Q: A tryptophan lies in a loop of the target, among phenylalanines and lysines. What is this protein, and what is set against it?

A: It is the endoribonuclease Nob1, or possibly one domain of it, paired with a three-helix minibinder of 66 residues. All structures and outcomes here are computed by a predictive model, not measured in an assay.

Q: The target reads: MLVLDTSAILSGKFFGSNIATSPKVIEEIKPKGHSWRLLEYMKSVGMEIVEPPEEAIKIVERAAEKTGDLANLSQTDIEVLALAYYLKATLLTDDYSMQNVARELSIKYKSIIEEGIKEKFYWIFKCKSCGKVFEKFHKICPICGGKIKRIKKD

The starting binder reads: QLEFAFANASFELFDDALEEGVSPREALRLAVEMMREAVGDDPEMQEAVRRITAILERAAREEEQQ

The predicted pose of the binder on its target:
């Protein structure tokens, strides 16, 4: 099981169906736009939203005091750490302060960059007139004004 | 894995069409048509298309109400 911080969700990377996050992470994401659609998609494939128990939060706070990271961690960061501790899950974060606390508590952690999906998918569009190819939708070819045609990816 | 990259690209397609002045309804139709053509008969990807379409349908309605 993987526990995602806010940055992991906003990264646009997918980490499988065995994923969880805290309610405070959800509150940080605006309820519209691209990031919200990614969140909705993650929820549709089984991402769990779990409130960490208060005891786990206190354990994380004490560990953060010990490592000297408490002032650098938001309440959201603390809840994400607490959730990873409670679930005995692997934490996904690139934040050094979160990693320091995770290490103190023997919480496994991994980098978002290293664990995210590395496969790419993109649409291809071609101008019928000048033959220029684009990876972004254009109503009209920005080079020559010609008609744009979608080309099948692959 | 490809499923999420596909979803991300499809959300970008919808937003790019809106940015180019395509109406929300037409942006939705464009995205759905392109997704269906790309996935063919793959059952896993057809399920992804259904999930993405439901999300984009909501997004298109919200854009029309602005």
């Amino acid at each position: 099981m993987l526990v995602l911080d806010t940055s992991a969700i906003l990264s646009g990377k997918f980490f499988g169906s065995n994923i969880a996050t805290s309610p405070k992470v959800i509150e940080e994401i605006k309820p519209k736009g691209h990031s919200w659609r990614l969140l909705e998609y993650m929820k549709s494939v089984g991402m769990e939203i779990v409130e960490p128990p208060e005891e786990a939060i206190k354990i994380v706070e004490r560990a953060a005091e010990k490592t000297g990271d408490l002032a650098n961690l938001s309440q959201t960061d603390i809840e994400v750490l607490a959730l990873a501790y409670y679930l005995k899950a692997t934490l996904l974060t690139d934040d050094y302060s979160m990693q320091n606390v995770a290490r103190e508590l023997s919480i496994k952690y991994k980098s978002i960059i290293e664990e995210g999906i590395k496969e790419k998918f993109y649409w291809i569009f071609k101008c019928k007139s000048c033959g220029k190819v684009f990876e972004k939708f254009h109503k009209i070819c920005p080079i020559c004004g010609g008609k744009i045609k979608r080309i099948k990816k692959d | 894995q490809l499923e999420f990259a596909f979803a991300n690209a499809s959300f970008e397609l919808f937003d790019d069409a809106l940015e180019e002045g395509v109406s929300p309804r037409e942006a939705l139709r464009l995205a759905v048509e392109m997704m269906r053509e790309a996935v063919g008969d793959d059952p896993e990807m057809q399920e992804a298309v259904r999930r993405i379409t439901a999300i984009l349908e909501r997004a298109a309605r919200e854009e029309e109400q602005q």

Each mutant is compared with the best design so far. Does L2N do anything to predicted binding?

A: Not really, it's neutral. In the binder's opening loop, leucine rests on target F121 and makes a backbone hydrogen bond to target E119. Asparagine only lies against E119, so the other contacts seem dispensable. The starting design stays.

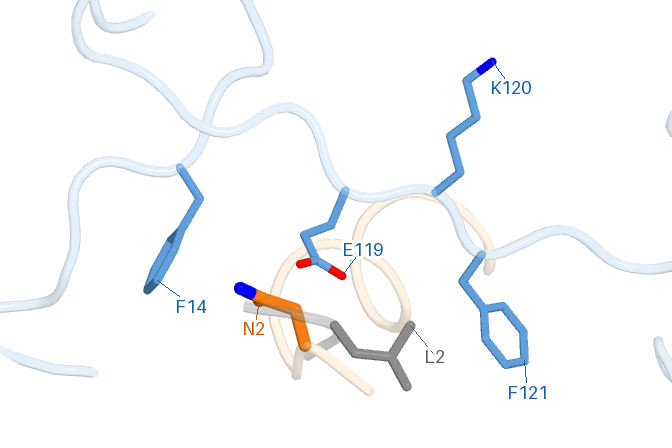
L2N near target E119 and F121, with the old side chain gray, the new one orange and target residues blue. The close-ups each come from a single predicted structure, whose polar contacts are dashed; the text counts only contacts that most of the models share.

Q: How is binding predicted to shift with F11I and E20R?

A: Sharply downward. Both sit in helix 1. The F11 ring spans target R37, L38 and Y41, whereas the smaller isoleucine reaches only H34 and R37. Arginine loses E20's hold on target F137, H138 and the K139 backbone. Either loss could be responsible.

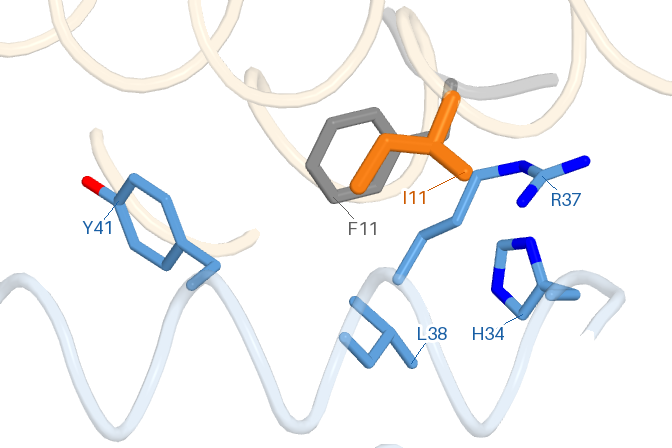
F11I with target H34, R37, L38 and Y41.

Q: Compare N8D with the best design so far: which is predicted to bind more tightly?

A: The N8D mutant, which is carried forward. Like asparagine, this helix 1 aspartate hydrogen-bonds to target H34 and touches L38. The contacts don't explain the gain, though a negative charge may suit a site rich in lysine and arginine.

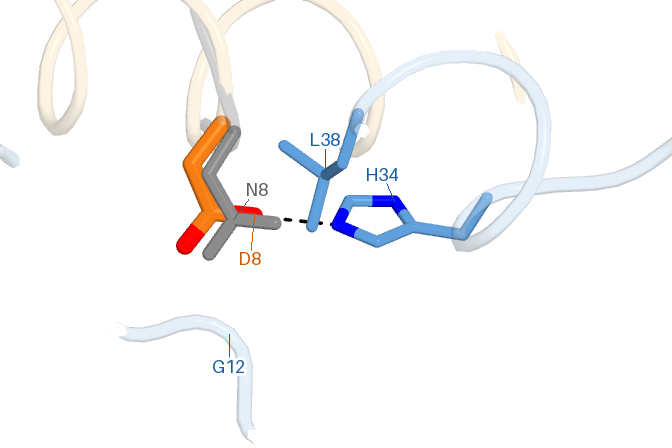
N8D with target G12, H34 and L38.

Q: True or false: R58H weakens predicted binding.

A: False; it barely shifts. The helix 3 arginine forms a salt bridge with target E40, and histidine finds no lasting partner. That bridge appears to add little, and the replacement is not kept.

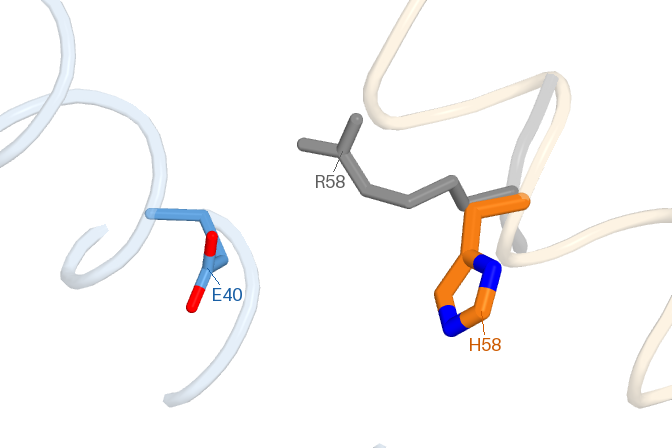
R58H with target E40.

Q: Do F6Y and D8P affect modelled binding?

A: Yes, they weaken it greatly. In helix 1, tyrosine keeps F6's contact with target F121 but loses W123. Proline gives up the hydrogen bond to target H34 and, lacking a backbone NH, may distort the helix.

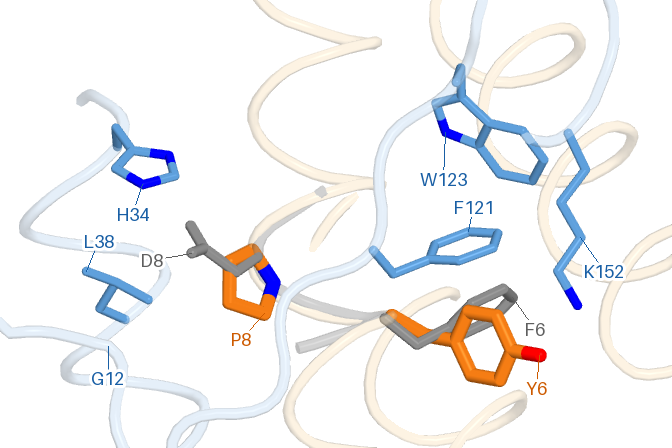
F6Y and D8P with target H34, L38, F121 and W123.

Q: Which way does predicted binding move with D8Y and M34I?

A: Downward. Tyrosine lies against target G12, H34 and L38, but without aspartate's charge or hydrogen bond. In helix 2, the branched isoleucine keeps target W123 and R150 but misses F125, which methionine reaches. The two effects can't be separated.

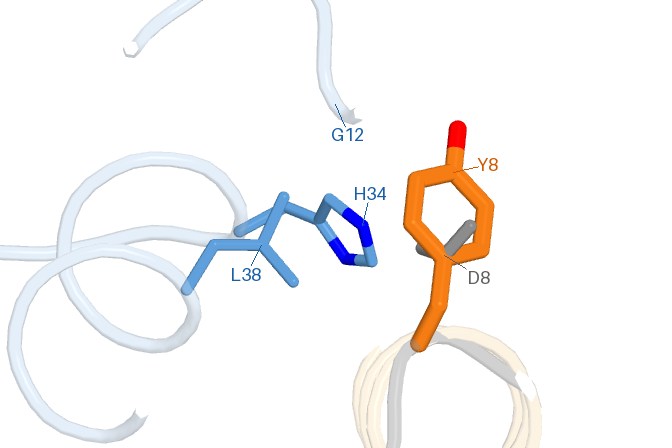
D8Y with target G12, H34 and L38.

Q: Which is predicted to bind better, the mutant with E3P and E62Q or the best design so far?

A: The mutant, and both replacements are kept. Before and after, position 3 only grazes target Y41, and position 62, in helix 3, only grazes P31. Binder V22 gains contact with target K139, but the cause is unclear. Proline is often comfortable at the start of a helix, as here.

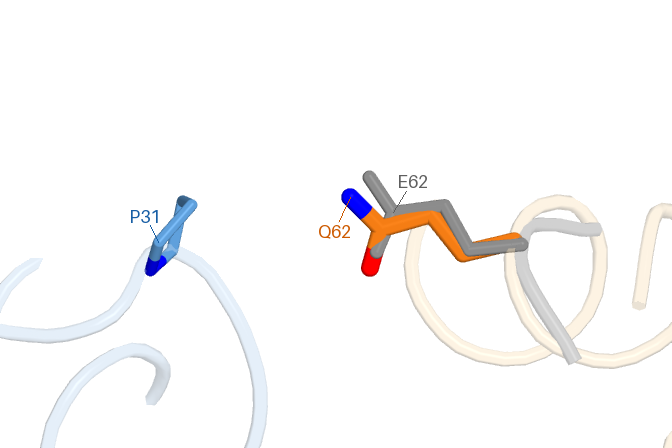
E62Q with target P31.

Q: True or false: L2N with D16Q lowers predicted affinity.

A: False; it hardly changes, so neither is kept. Asparagine hydrogen-bonds to target E119, which leucine now only brushes. In helix 1, glutamine keeps D16's contact with target K136 and adds a hydrogen bond to the F137 backbone. Binder E19 loses its salt bridge to K136, perhaps offsetting these gains.

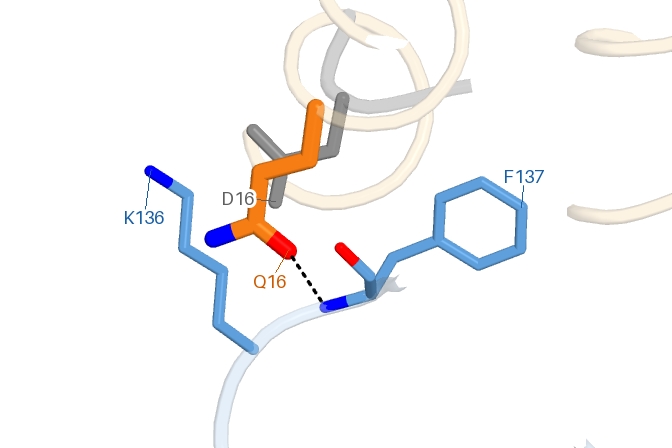
D16Q with target K136 and F137.

Q: Does L2N with A17M do anything to computed binding?

A: Yes, it strengthens it, and both are carried forward. Asparagine again bonds to target E119. Methionine, in helix 1, meets target F137 as alanine does but offers more nonpolar surface, and binder M35 gains contact with target W123. L2N's earlier neutral results point toward methionine, although A17M is not tested alone.

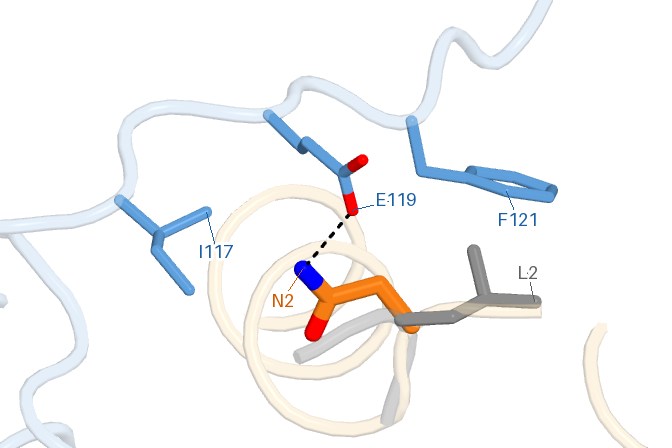
L2N with target I117, E119 and F121.

Q: How does predicted binding shift with A9V and F11Y?

A: Far downward. Valine at this helix 1 position still touches target F121 but loses alanine's backbone hydrogen bond to W123. Tyrosine gains target H34 and a hydrogen bond to the R37 backbone, yet loses Y41. Both positions may have little room for additions.

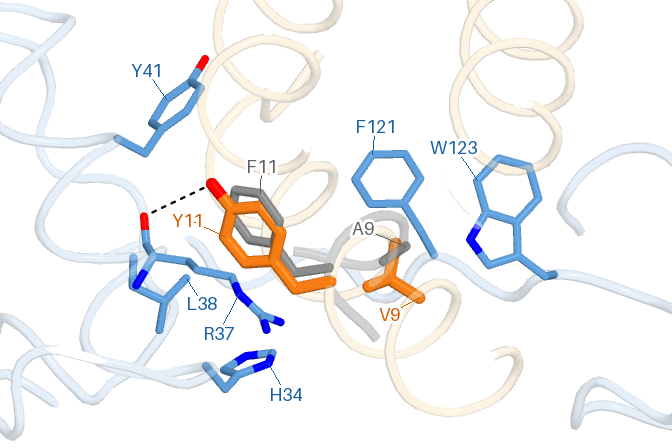
A9V and F11Y with target R37, Y41, F121 and W123.

Q: Set G21E with R51I against the best design so far: which does the prediction favor?

A: The best design so far, by a wide margin. Loop residue G21 scarcely meets target K139, while R51 in helix 3 lies along Y41, S44 and V45 and hydrogen-bonds to the S44 backbone. The mutant can't be placed reliably, so its contacts are unknown. Losing either arginine's reach or glycine's flexibility might matter.

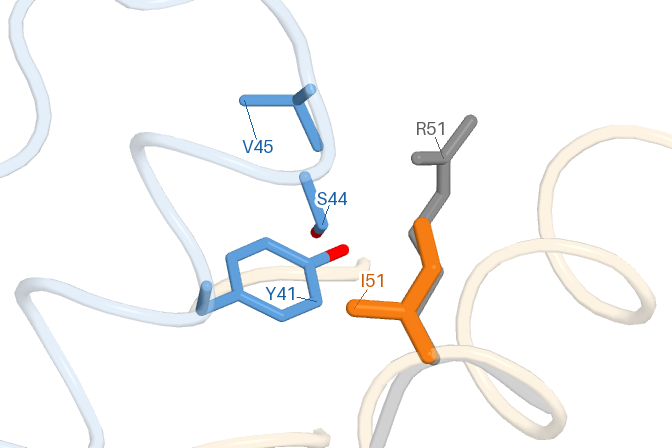
R51I laid onto the earlier design's pose, with target Y41, S44 and V45.

Q: True or false: P3F with F6E makes a weaker binder in the model.

A: True, much weaker. Phenylalanine at position 3 skims target Y41 just as proline does. Glutamate at position 6 gains a salt bridge to target R150 but abandons F121 and W123. An exposed charge pair is probably a poor substitute for aromatic packing.

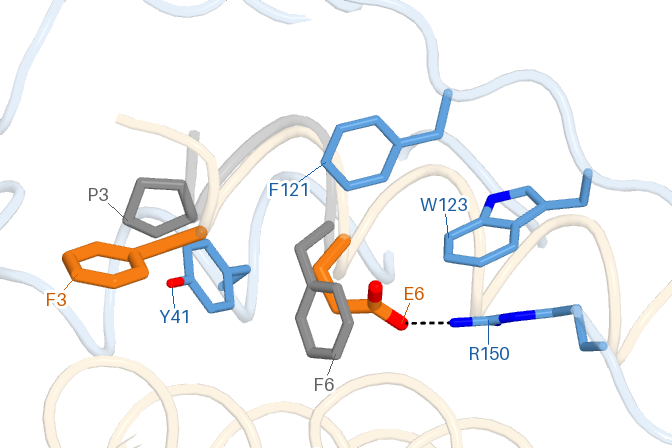
P3F and F6E with target Y41, F121, W123 and R150.

Q: Do E20D and A59F change predicted binding?

A: Yes, they weaken it. The shorter aspartate preserves E20's contacts, and phenylalanine in helix 3 rests on target R37 as alanine does. Binder F14 loses R37, and binder Q62 loses a hydrogen bond to the target's P31 backbone. Crowding by the new ring is possible but unproven.

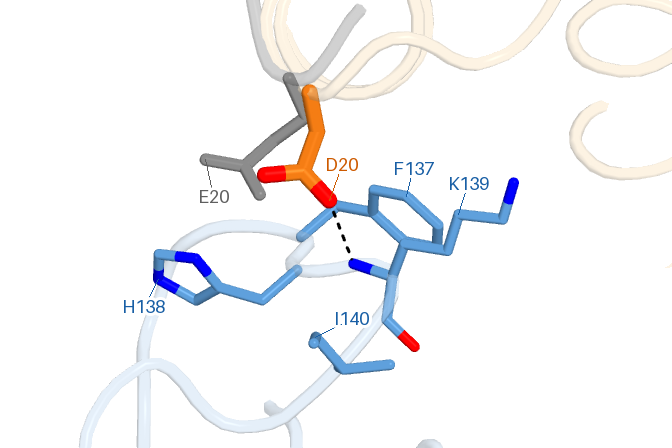
E20D with target F137, H138, K139 and I140.

Q: Where does computed binding go with F11Y and E20Y?

A: Steeply down. Tyrosine at position 11 again trades target Y41 for H34 and the R37 backbone. At position 20 it retains glutamate's contacts but not its charge. Binder A9 also loses its hydrogen bond to target W123. Every mutant replacing F11 loses its Y41 contact and fares badly, which is suggestive, though each carries another change.

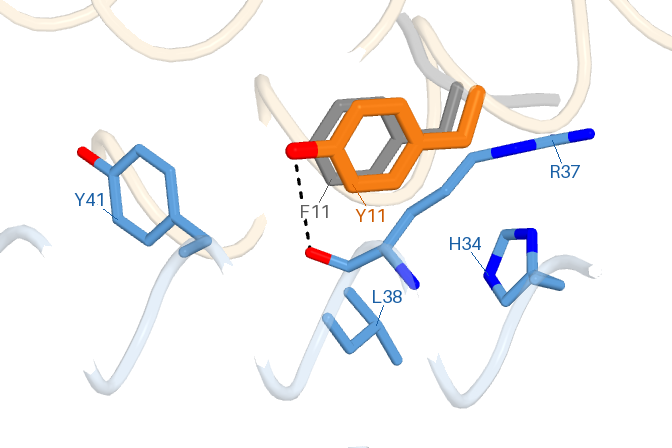
F11Y with target H34, R37, L38 and Y41.

Q: Which is expected to bind more tightly, D8L with L13A or the best design so far?

A: The best design so far, by a long way. Leucine at position 8 touches target H34 and L38 but can't supply the hydrogen bond. L13, in helix 1, nestles against target W123 and F137, while alanine hardly reaches W123 and probably leaves a gap.

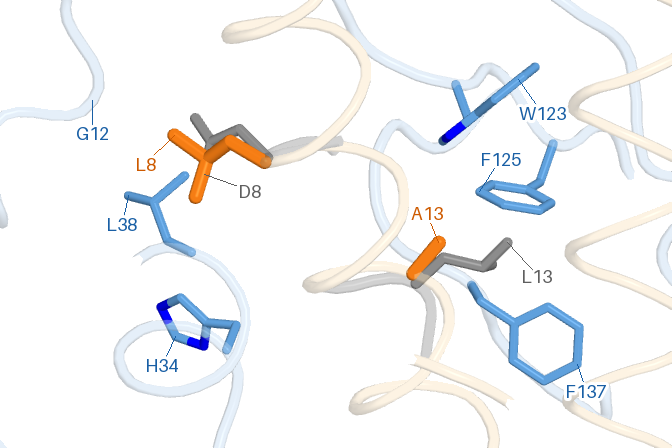
D8L and L13A with target H34, L38, W123 and F137.

Q: True or false: D15E with D16F weakens modelled binding.

A: True. Glutamate keeps the charge of D15 in helix 1 but loses its salt bridge to target R37, so length may matter. Phenylalanine leaves target K136 and only brushes F137, and binder E19's bridge to K136 disappears too.

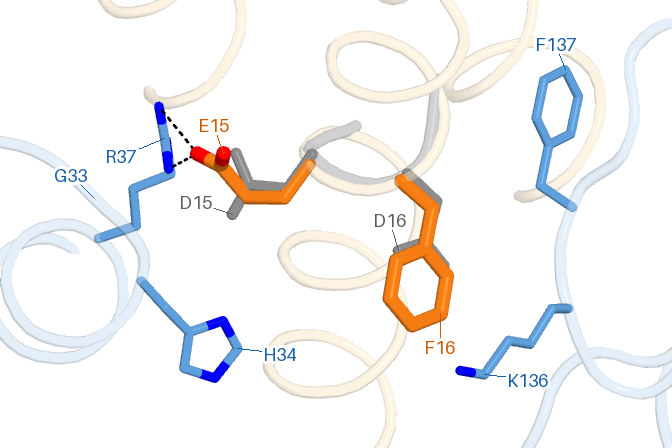
D15E and D16F with target G33, R37, K136 and F137.

Q: Do A54P and Q62E have any effect on predicted binding?

A: Not really, and neither is kept. Position 54 in helix 3 has no stable target contact either way, though proline there could strain the fold. Glutamate loses the hydrogen bond to the target's P31 backbone and just grazes K32. That bond seems minor, hinting that E3P matters more in the earlier E3P and E62Q pair.

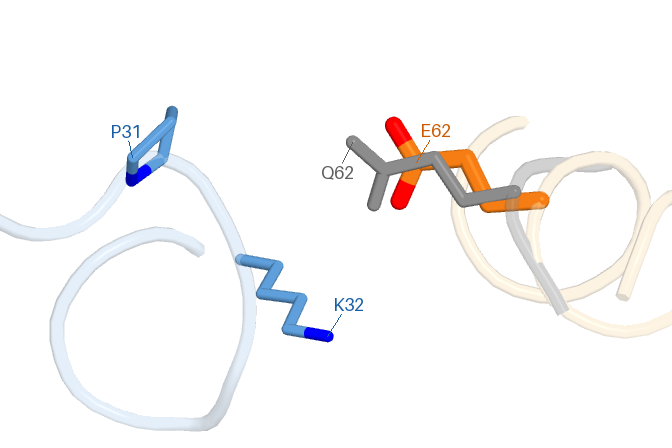
Q62E with target P31 and K32.

Q: How does predicted affinity shift with A9I and E19S?

A: It shifts downward. Isoleucine keeps alanine's contacts and adds packing on target Y122 and W123, but binder M35 loses W123. Serine, in helix 1, can't replace E19's salt bridge to target K136. Since that bridge also vanishes in a neutral mutant, bulk at position 9 may contribute.

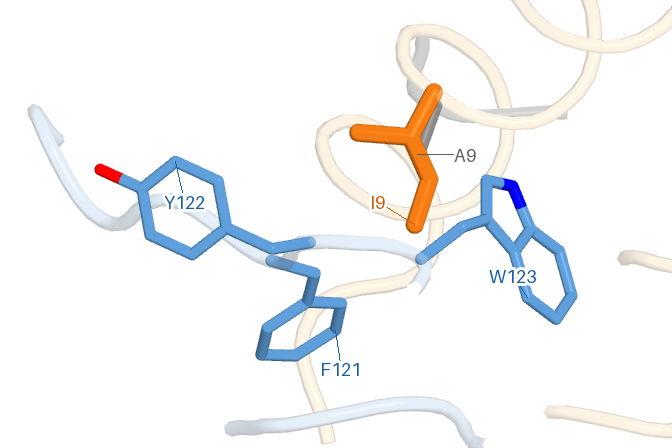
A9I with target F121, Y122 and W123.

Q: Compare L13K plus V22F with the best design so far: which binds better in the model?

A: The best design so far. Lysine keeps target W123 and reaches F125 and the E135 backbone, but loses F137 and brings charge into an aromatic patch. In the loop, phenylalanine adds target K139 to valine's F137 contact. Binder D16 and E19 both lose target K136, suggesting that helix 1 sits less well.

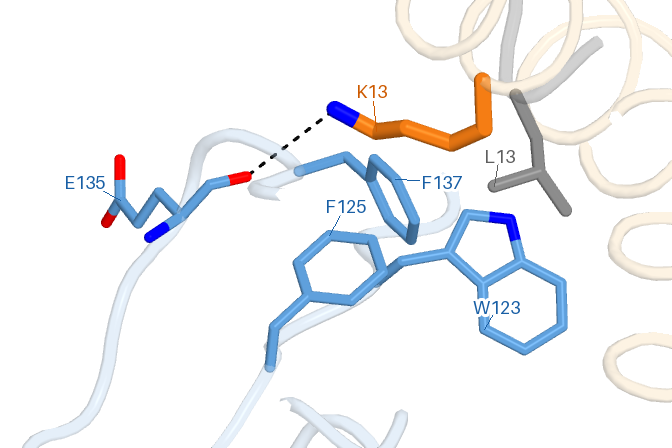
L13K with target W123, F125, E135 and F137.

Q: Which design comes out best overall?

A: The one carrying L2N, E3P, N8D, A17M and E62Q. It has a confidently modelled interface and is predicted to bind far better than the start.

Its sequence is: QNPFAFADASFELFDDMLEEGVSPREALRLAVEMMREAVGDDPEMQEAVRRITAILERAARQEEQQ

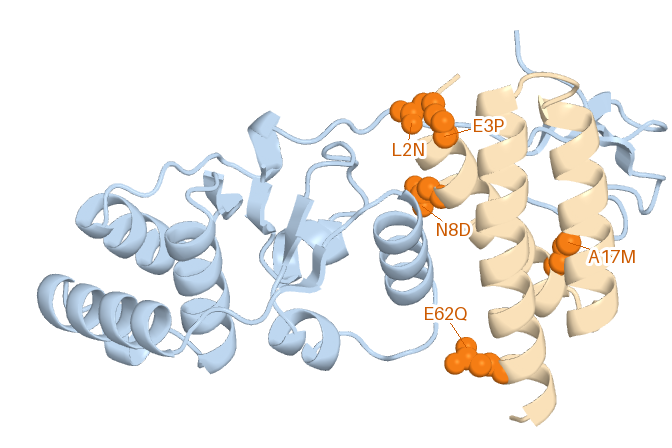
The final complex, with the target pale blue, the binder pale orange and side chains that differ from the start as orange spheres.

Q: What does this target want from a binder?

A: The predictions favor a first helix that bridges two aromatic patches. On one, binder F4 and F11 cover target L38 and Y41, supported by R51, I52 and I55 from helix 3. On the other, binder F6, a small A9, L13, M17 and M34 supply nonpolar surface along target F121, W123, F125 and F137. F4, I52 and I55 are never varied, so their role rests on contacts alone.

Around this core, the predictions favor acidic side chains: binder D8 at target H34, D15 at R37 and E20 near the K139 backbone. Only N8D is isolated as an improvement, while positions 2, 58 and 62 look tolerant.

The predictions argue against charge at binder positions 6 and 13, shrinking L13, enlarging A9, and replacing D8, F11 or R51, although those lessons come from paired replacements. An added hydrogen bond or salt bridge does not appear to make up for lost packing on the target's aromatic rings.